A minibinder and its variants against a Dyadobacter DUF6916 protein

The target was a DUF6916 domain-containing protein from Dyadobacter.

Target sequence: MEAYDLSQITSSDFTPYVQQSLEIHFAENVVVQAVLKGVTELNGYSPLERKSFSVELQTIGDHRAHQQGIYRIVHATGKFLDVFMVPIGPDREGMRYEVLFS

Starting binder sequence: SRYPYVRAAIEFVKQQIEAARRAGDEEKEYLLRKALENIERDIALGVPDEVVIEDFLAFANEQDLLRPLIPEFERYLRENAQ

Structure prediction before any mutation:
């Protein structure tokens, strides 16, 4: 696993990139453009603990429901994470996926 | 492949769900139930057992409350691999 230290990731690592493009690497030769659709904090009212959040990714031009699994997401800067994501349903632009960080 | 004992993985997760429920740790219980749902989805999709285990490990590593369980999970699978 080459992911950045996931225990240190917070919603603020993603919020600046909302509505920006990312790549999702579903396989070595299956790279799909996606948009960071949004970030949702789940425990934003707890002053004592970590802030859980979810990230929604939306593929563009690819309505296939790729199976849940570990996929690399890549930002234009070249920084990447390997994360477990689950398809949660299509929309007009493509397929939506959820990544949960708690 | 490593230790593809999906039955042992399910057993471990169910034990941890019960332990969290007894302790009143609602958030941990919720996350463990999501982990079990992920395992059940992989089984329904027919993915190889090692992929089920890898998916669980990745999900658990993304959750602060579950990440400490990973060494115990791996030990449990080893002890049930005979």
């Amino acid at each position: 696993m080459e992911a950045y230290d996931l225990s240190q990731i917070t919603s603020s690592d993603f919020t600046p990139y909302v509505q920006q493009s990312l790549e999702i690497h579903f396989a070595e030769n299956v790279v799909v453009q996606a948009v960071l659709k949004g970030v949702t904090e789940l425990n934003g009212y707890s002053p004592l603990e970590r802030k859980s959040f979810s990230v929604e990714l939306q593929t563009i031009g690819d309505h296939r429901a790729h199976q849940q699994g570990i996929y690399r997401i890549v930002h234009a800067t070249g920084k990447f994470l390997d994360v477990f994501m689950v398809p949660i349903g299509p929309d007009r632009e493509g397929m939506r996926y959820e990544v949960l960080f708690s | 492949s490593r230790y593809p004992y999906v039955r042992a993985a399910i057993e471990f997760v169910k034990q941890q769900i019960e332990a969290a429920r007894r302790a009143g740790d609602e958030e941990k219980e919720y996350l463990l139930r999501k982990a079990l749902e992920n395992i059940e989805r992989d089984i329904a999709l027919g993915v190889p057992d090692e992929v089920v285990i890898e998916d669980f490990l990745a999900f658990a590593n993304e959750q602060d409350l579950l990440r400490p369980l990973i060494p115990e999970f791996e030990r449990y699978l080893r002890e049930n691999a005979q």

Every structure and every effect on binding described here was computed, and none was measured.

The first candidate changed glutamate 62 to glutamine in the binder's third helix. The glutamate lay against target Val83, Phe84 and Phe101 and hydrogen-bonded to the target backbone. In this variant, the binder's predicted hold on the target was much stronger. Gln62 touched target Leu6, Phe84 and Phe101 and bonded to the backbone of both Phe84 and Leu100. A neutral amide, able to donate and accept hydrogen bonds, probably suited these nonpolar surroundings better than a charge. This design became the template, the base for further edits.

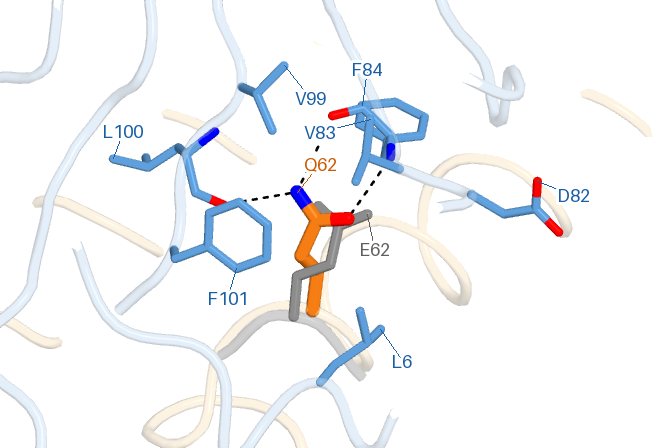
Glutamate 62 to glutamine, with the old side chain in gray, the new one in orange, and target residues including Leu6, Phe84 and Leu100 in blue. Throughout, dashed lines are the polar contacts of just the one model drawn; the text follows the consensus of the predictions, so the two can differ.

The next candidate combined glutamine 62 to tryptophan with glutamine 63 to threonine in the adjoining loop. Both glutamines bonded to the target backbone, Gln63 at Leu100 and Ser102. Predicted affinity fell sharply from that of the template. No reliable binding arrangement emerged, perhaps because those bonds were disrupted, and neither edit could be blamed individually.

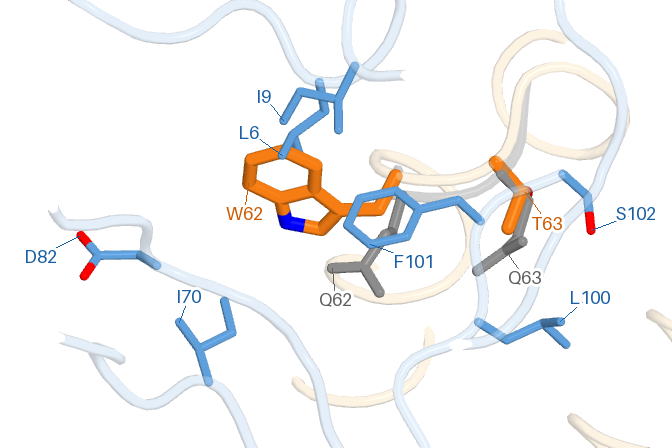
Glutamine 62 to tryptophan and glutamine 63 to threonine, overlaid on the earlier pose beside target Leu6, Leu100 and Ser102.

Aspartate 64 to proline altered a binder loop residue that touched target Ser7, Leu48 and Ser102 and formed a salt bridge with Arg50. The prediction was that binding went down. Pro64 kept only a contact with target Ser102 and lost the backbone hydrogen bond to it. Proline has neither a charge nor a backbone NH, which plausibly explained the cost.

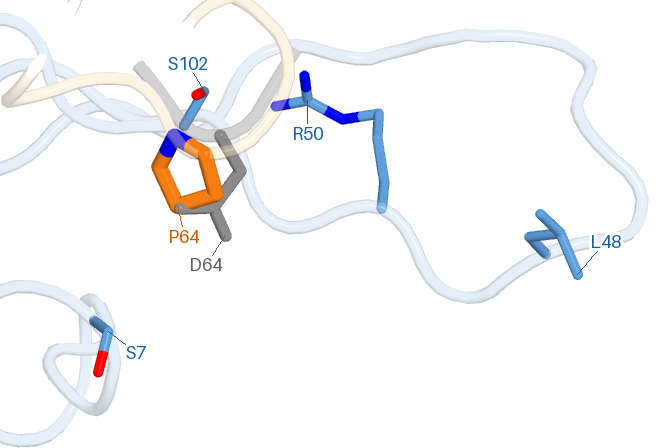
Aspartate 64 to proline, with target Ser7, Leu48, Arg50 and Ser102.

Glutamate 27 to asparagine, in the binder's second helix, replaced a hydrogen-bond partner of target Ser52. The edit made little difference to modelled complex formation and was not kept. Asn27 had no lasting target contact, suggesting that the bond contributed little.

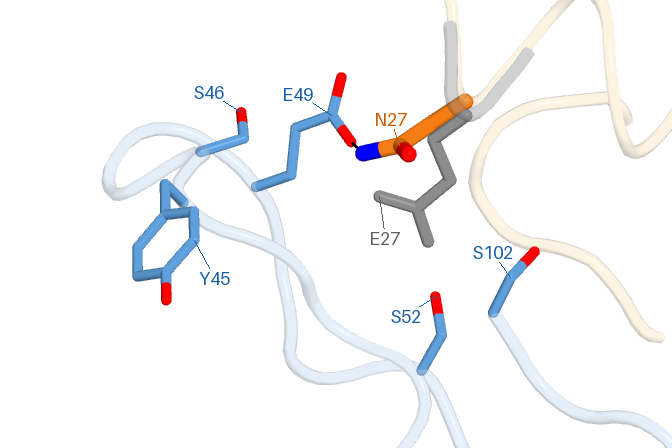
Glutamate 27 to asparagine, with target Tyr45, Ser46 and Ser52.

Lysine 34 to histidine changed the second-helix residue that formed a salt bridge with target Glu98. The computed result was a large loss of binding relative to the template. His34 only grazed target Leu100. Shorter and mostly uncharged, histidine was probably unable to stand in for lysine in the ion pair.

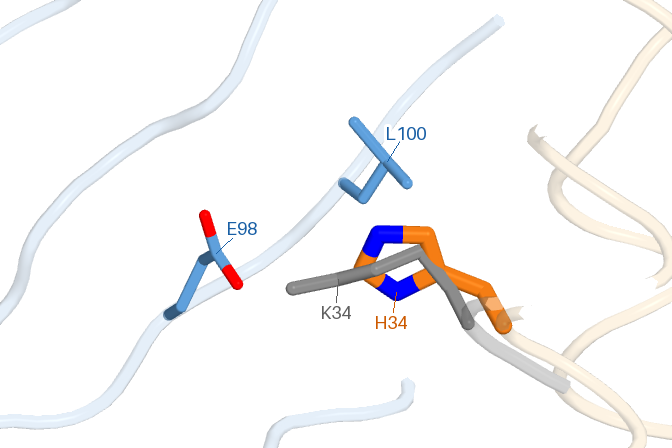
Lysine 34 to histidine, with target Glu98 and Leu100.

Another candidate joined asparagine 38 to phenylalanine with aspartate 64 to proline. Asn38, in the binder's second helix, lay against target Gln68, while binder Asp64 paired with target Arg50. This variant's predicted grip was much weaker. Phe38 reached target Phe84 and Val86, but the salt bridges to target Arg50 and Glu98 were both gone. Since the proline alone had cost less, the phenylalanine seemed to add harm despite its nonpolar contacts.

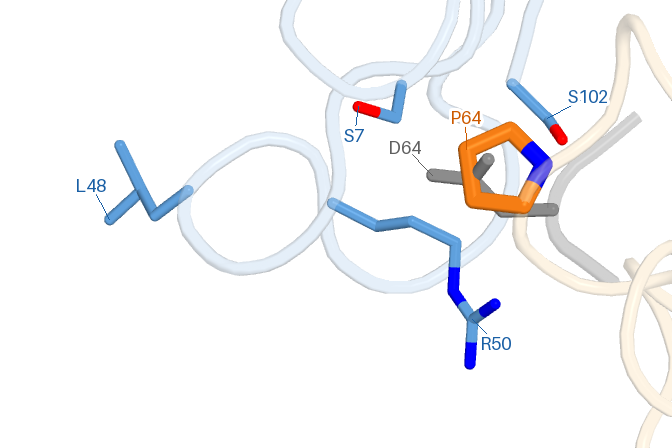
Aspartate 64 to proline in the paired edit, with target Ser7, Leu48, Arg50 and Ser102.

Aspartate 55 to leucine replaced a third-helix residue resting on target Phe84. Against the template, computed affinity decreased greatly, and the binder could no longer be placed with confidence. The contacts did not explain this, since leucine would ordinarily suit an aromatic neighbor.

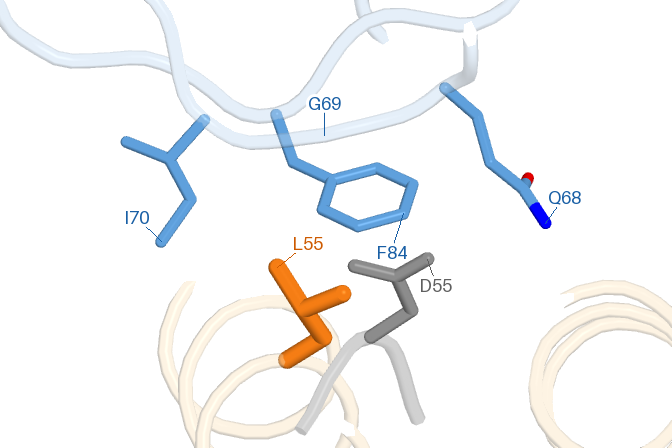
Aspartate 55 to leucine, with target Gln68, Ile70 and Phe84.

Aspartate 55 to tyrosine and glutamine 62 to isoleucine together changed two binder residues bordering target Phe84. Binding was predicted to be far down. The complex had no dependable geometry, so the two effects could not be separated, although isoleucine lacks the amide that had bonded to the target backbone.

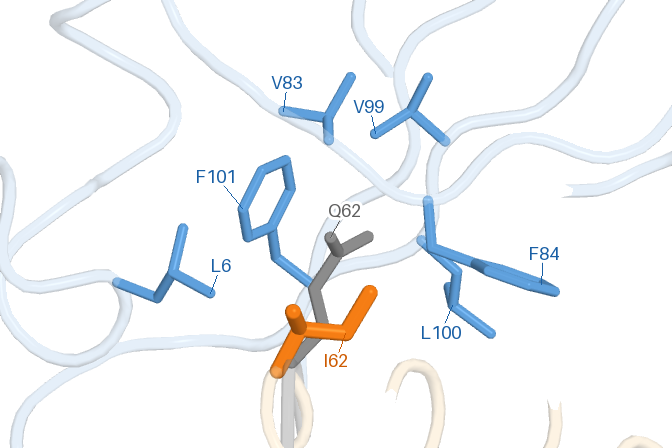
Glutamine 62 to isoleucine, overlaid on the earlier pose beside target Leu6, Phe84 and Phe101.

Arginine 41 to tryptophan altered a second-helix residue that touched target Gln68 and Val86 and hydrogen-bonded to the former. The consequence for modelled complex formation was a large loss. Trp41 made only glancing contact with target Gln68, so the rigid ring apparently could not match arginine's flexible, polar reach.

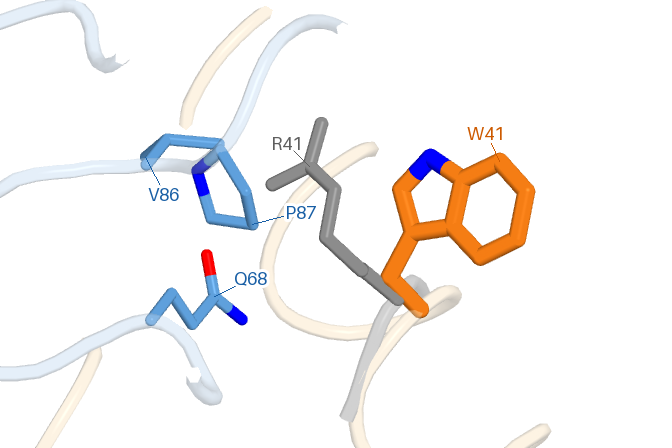
Arginine 41 to tryptophan, with target Gln68, Val86 and Pro87.

Leucine 31 to isoleucine reshaped a second-helix side chain lying against target Leu100 and Ser102. Predicted binding showed a gain over the template. Ile31 kept both partners, while binder Lys34 gained contact with target Leu100 and binder Leu65 replaced Asp64 in resting against target Ser102. The different branching may have let neighboring residues settle more closely. This candidate, carrying Gln62 and Ile31, became the template.

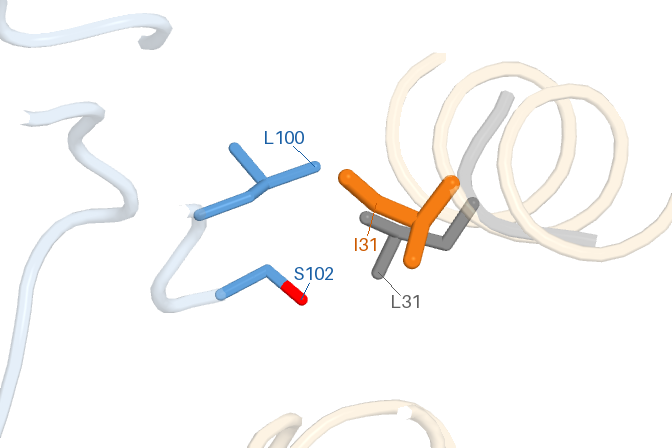
Leucine 31 to isoleucine, with target Leu100 and Ser102.

Glutamine 62 to isoleucine was then made alone, at the residue bonded to the backbone of target Phe84 and Leu100. The binder's modelled hold was far weaker. The binder shifted on the target, and Ile62 touched only target Phe84. Nonpolar bulk was apparently no substitute for the amide's hydrogen bonds.

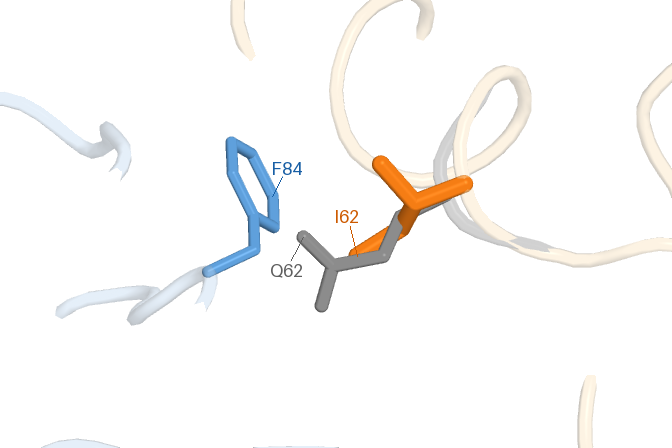
Glutamine 62 to isoleucine beside target Phe84, with the old binder overlaid on the new pose.

Arginine 41 to threonine came with phenylalanine 59 to methionine. The arginine had bonded to target Gln68, and the third-helix phenylalanine had contacted target Phe84 and Leu100. Expected affinity decreased relative to the template. Thr41 scarcely reached target Gln68, and Met59 retained only target Phe84, so either edit could have been responsible.

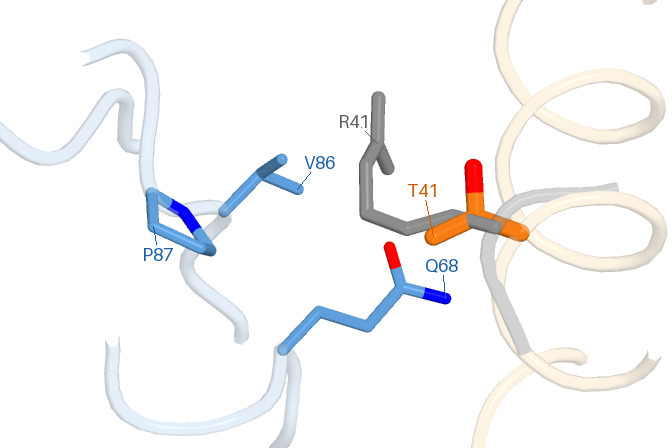
Arginine 41 to threonine, with target Gln68, Val86 and Pro87.

Aspartate 42 to glutamine changed another second-helix residue hydrogen-bonded to target Gln68. Here the prediction put binding down. Gln42 still touched that residue but no longer bonded to it, and binder Arg41 lost its close packing there. Binder Asp55 picked up a bond to target Gln68, which seemingly did not compensate.

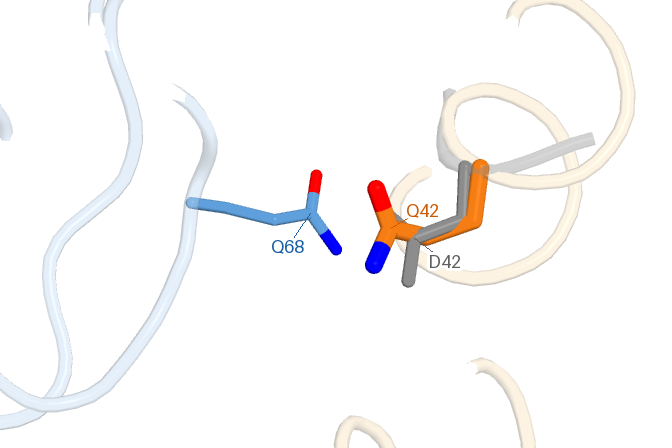
Aspartate 42 to glutamine, with target Gln68.

Valine 6 to alanine trimmed a residue in the binder's first helix that had no persistent target contact. Computed complex formation was essentially unaffected, and the template was retained. Ala6 likewise stayed clear of the target, which probably accounted for the tolerance.

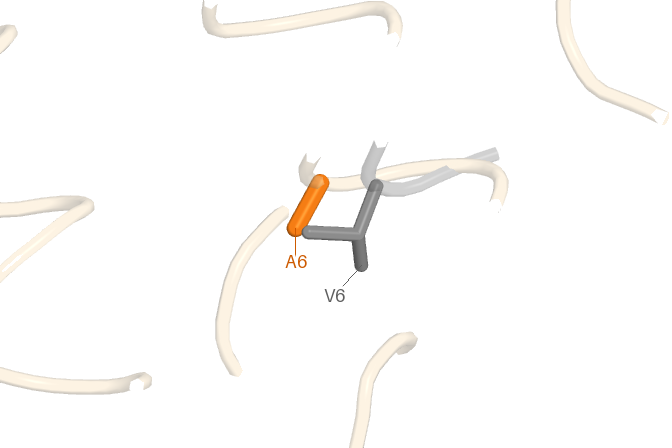
Valine 6 to alanine, with no target residue near enough to be drawn.

Arginine 41 to lysine was paired with valine 47 to phenylalanine. The arginine had bonded to target Gln68, and the valine, in a binder loop, had brushed target Gln67. The result for predicted binding was a loss relative to the template. Phe47 rested on target Gln67, while Lys41 turned to target Val86 and the Pro87 backbone. Leaving Gln68 was a plausible cause, though neither edit was isolated.

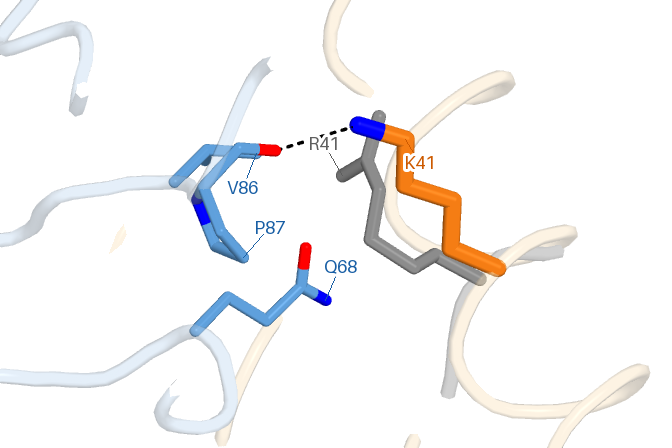
Arginine 41 to lysine, with target Gln68, Val86 and Pro87.

Leucine 65 to phenylalanine enlarged a binder loop residue lying against target Ser102. The predicted hold was about the same, and the edit was not carried forward. Phe65 only skimmed that serine, suggesting that little depended on this contact.

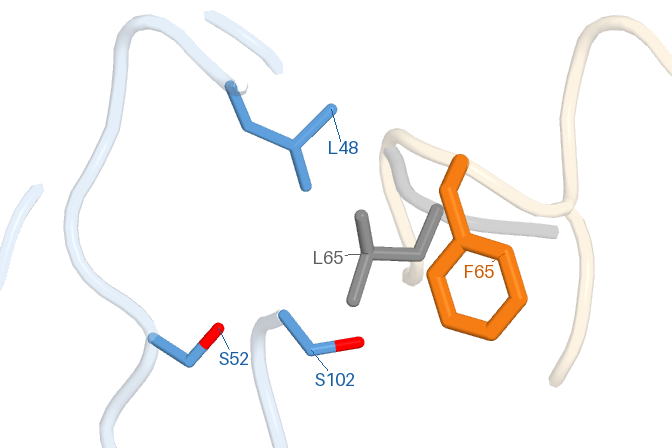
Leucine 65 to phenylalanine, with target Leu48, Ser52 and Ser102.

Valine 47 to tyrosine and aspartate 55 to leucine changed binder residues beside target Gln67 and Phe84, respectively. Modelled affinity dropped steeply from the template's. Tyr47 lay against target Gln67, but Leu55 moved from target Phe84 to Gln68, which lost its hydrogen bonds with binder Asn38 and Arg41. The leucine, already costly alone, may have crowded this polar cluster.

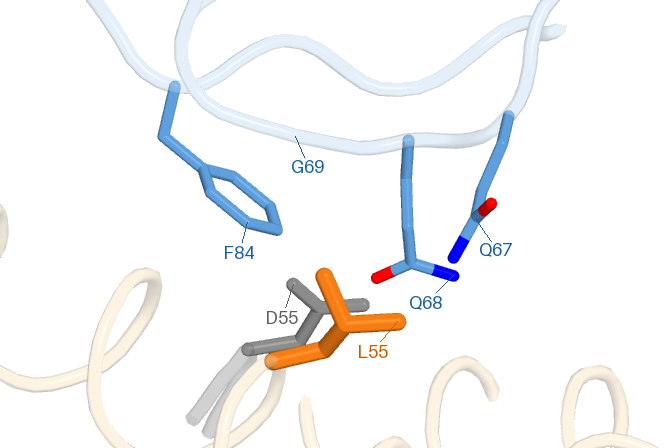
Aspartate 55 to leucine, with target Gln67, Gln68 and Phe84.

Valine 6 to alanine was combined with glutamate 27 to valine. Binder Val6 had no regular partner on the target, and binder Glu27 bonded to target Ser52. Binding was predicted to go up. Val27 nestled against target Gly44, Tyr45 and Ser46, and the backbones of binder Glu26 and Val27 both bonded to that of Tyr45. Binder Gln62 also rearranged, giving up its bond to target Leu100 and its packing against Phe84 and Phe101. Because the alanine alone had been neutral, Val27 probably supplied the gain, its compact nonpolar side chain fitting a target loop that neither glutamate nor asparagine had engaged. Both edits were kept.

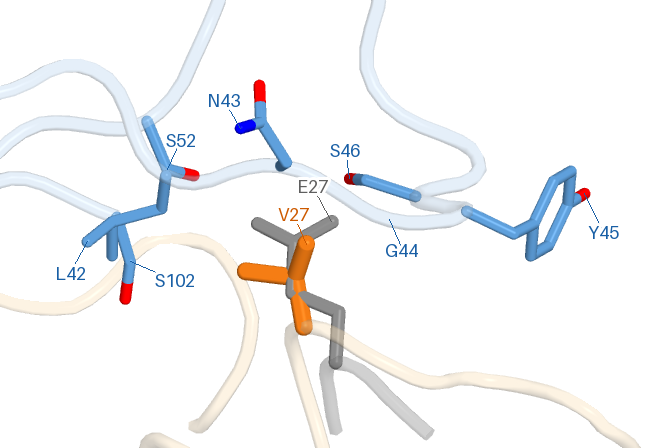
Glutamate 27 to valine, with target Gly44, Tyr45, Ser46 and Ser52.

That candidate was the best overall. It differed from the start by Ala6, Val27, Ile31 and Gln62, and was predicted to bind far better, with a confidently modelled interface.

Its sequence: SRYPYARAAIEFVKQQIEAARRAGDEVKEYILRKALENIERDIALGVPDEVVIEDFLAFANQQDLLRPLIPEFERYLRENAQ

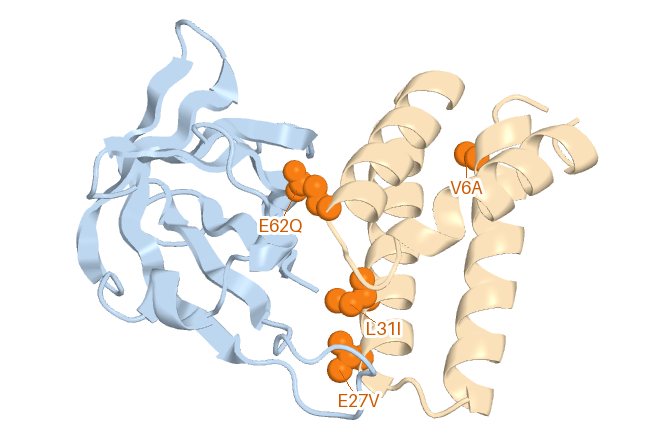
The whole final complex, with the target in pale blue, the binder in pale orange and the side chains that differ from the start as orange spheres.

The predictions favored a binder that met this target's exposed backbone with hydrogen bonds. Above all, they favored a neutral amide at binder position 62, which in the best design bonded to the backbone of target Asp82 and Phe84 beside Leu6 and Val83. Binder Gln63 and Asp64 continued this bonding along target Leu100 and Ser102. Branched nonpolar side chains suited position 27, against the target loop around Tyr45, and position 31, against target Leu100. Binder Lys34 and Asp64 supplied complementary charges for target Glu98 and Arg50, binder Asn38, Arg41 and Asp42 surrounded target Gln68, and binder Asp55 and Phe59 bordered target Phe84.

The predictions disfavored glutamate or isoleucine at binder position 62, histidine at 34, tryptophan at 41, glutamine at 42, leucine at 55, proline at 64 and probably phenylalanine at 38, whereas positions 6 and 65 tolerated the edits tried. Apart from position 27, whose polar contact appeared dispensable, every candidate that traded a polar interface residue for a nonpolar one was predicted to bind less well.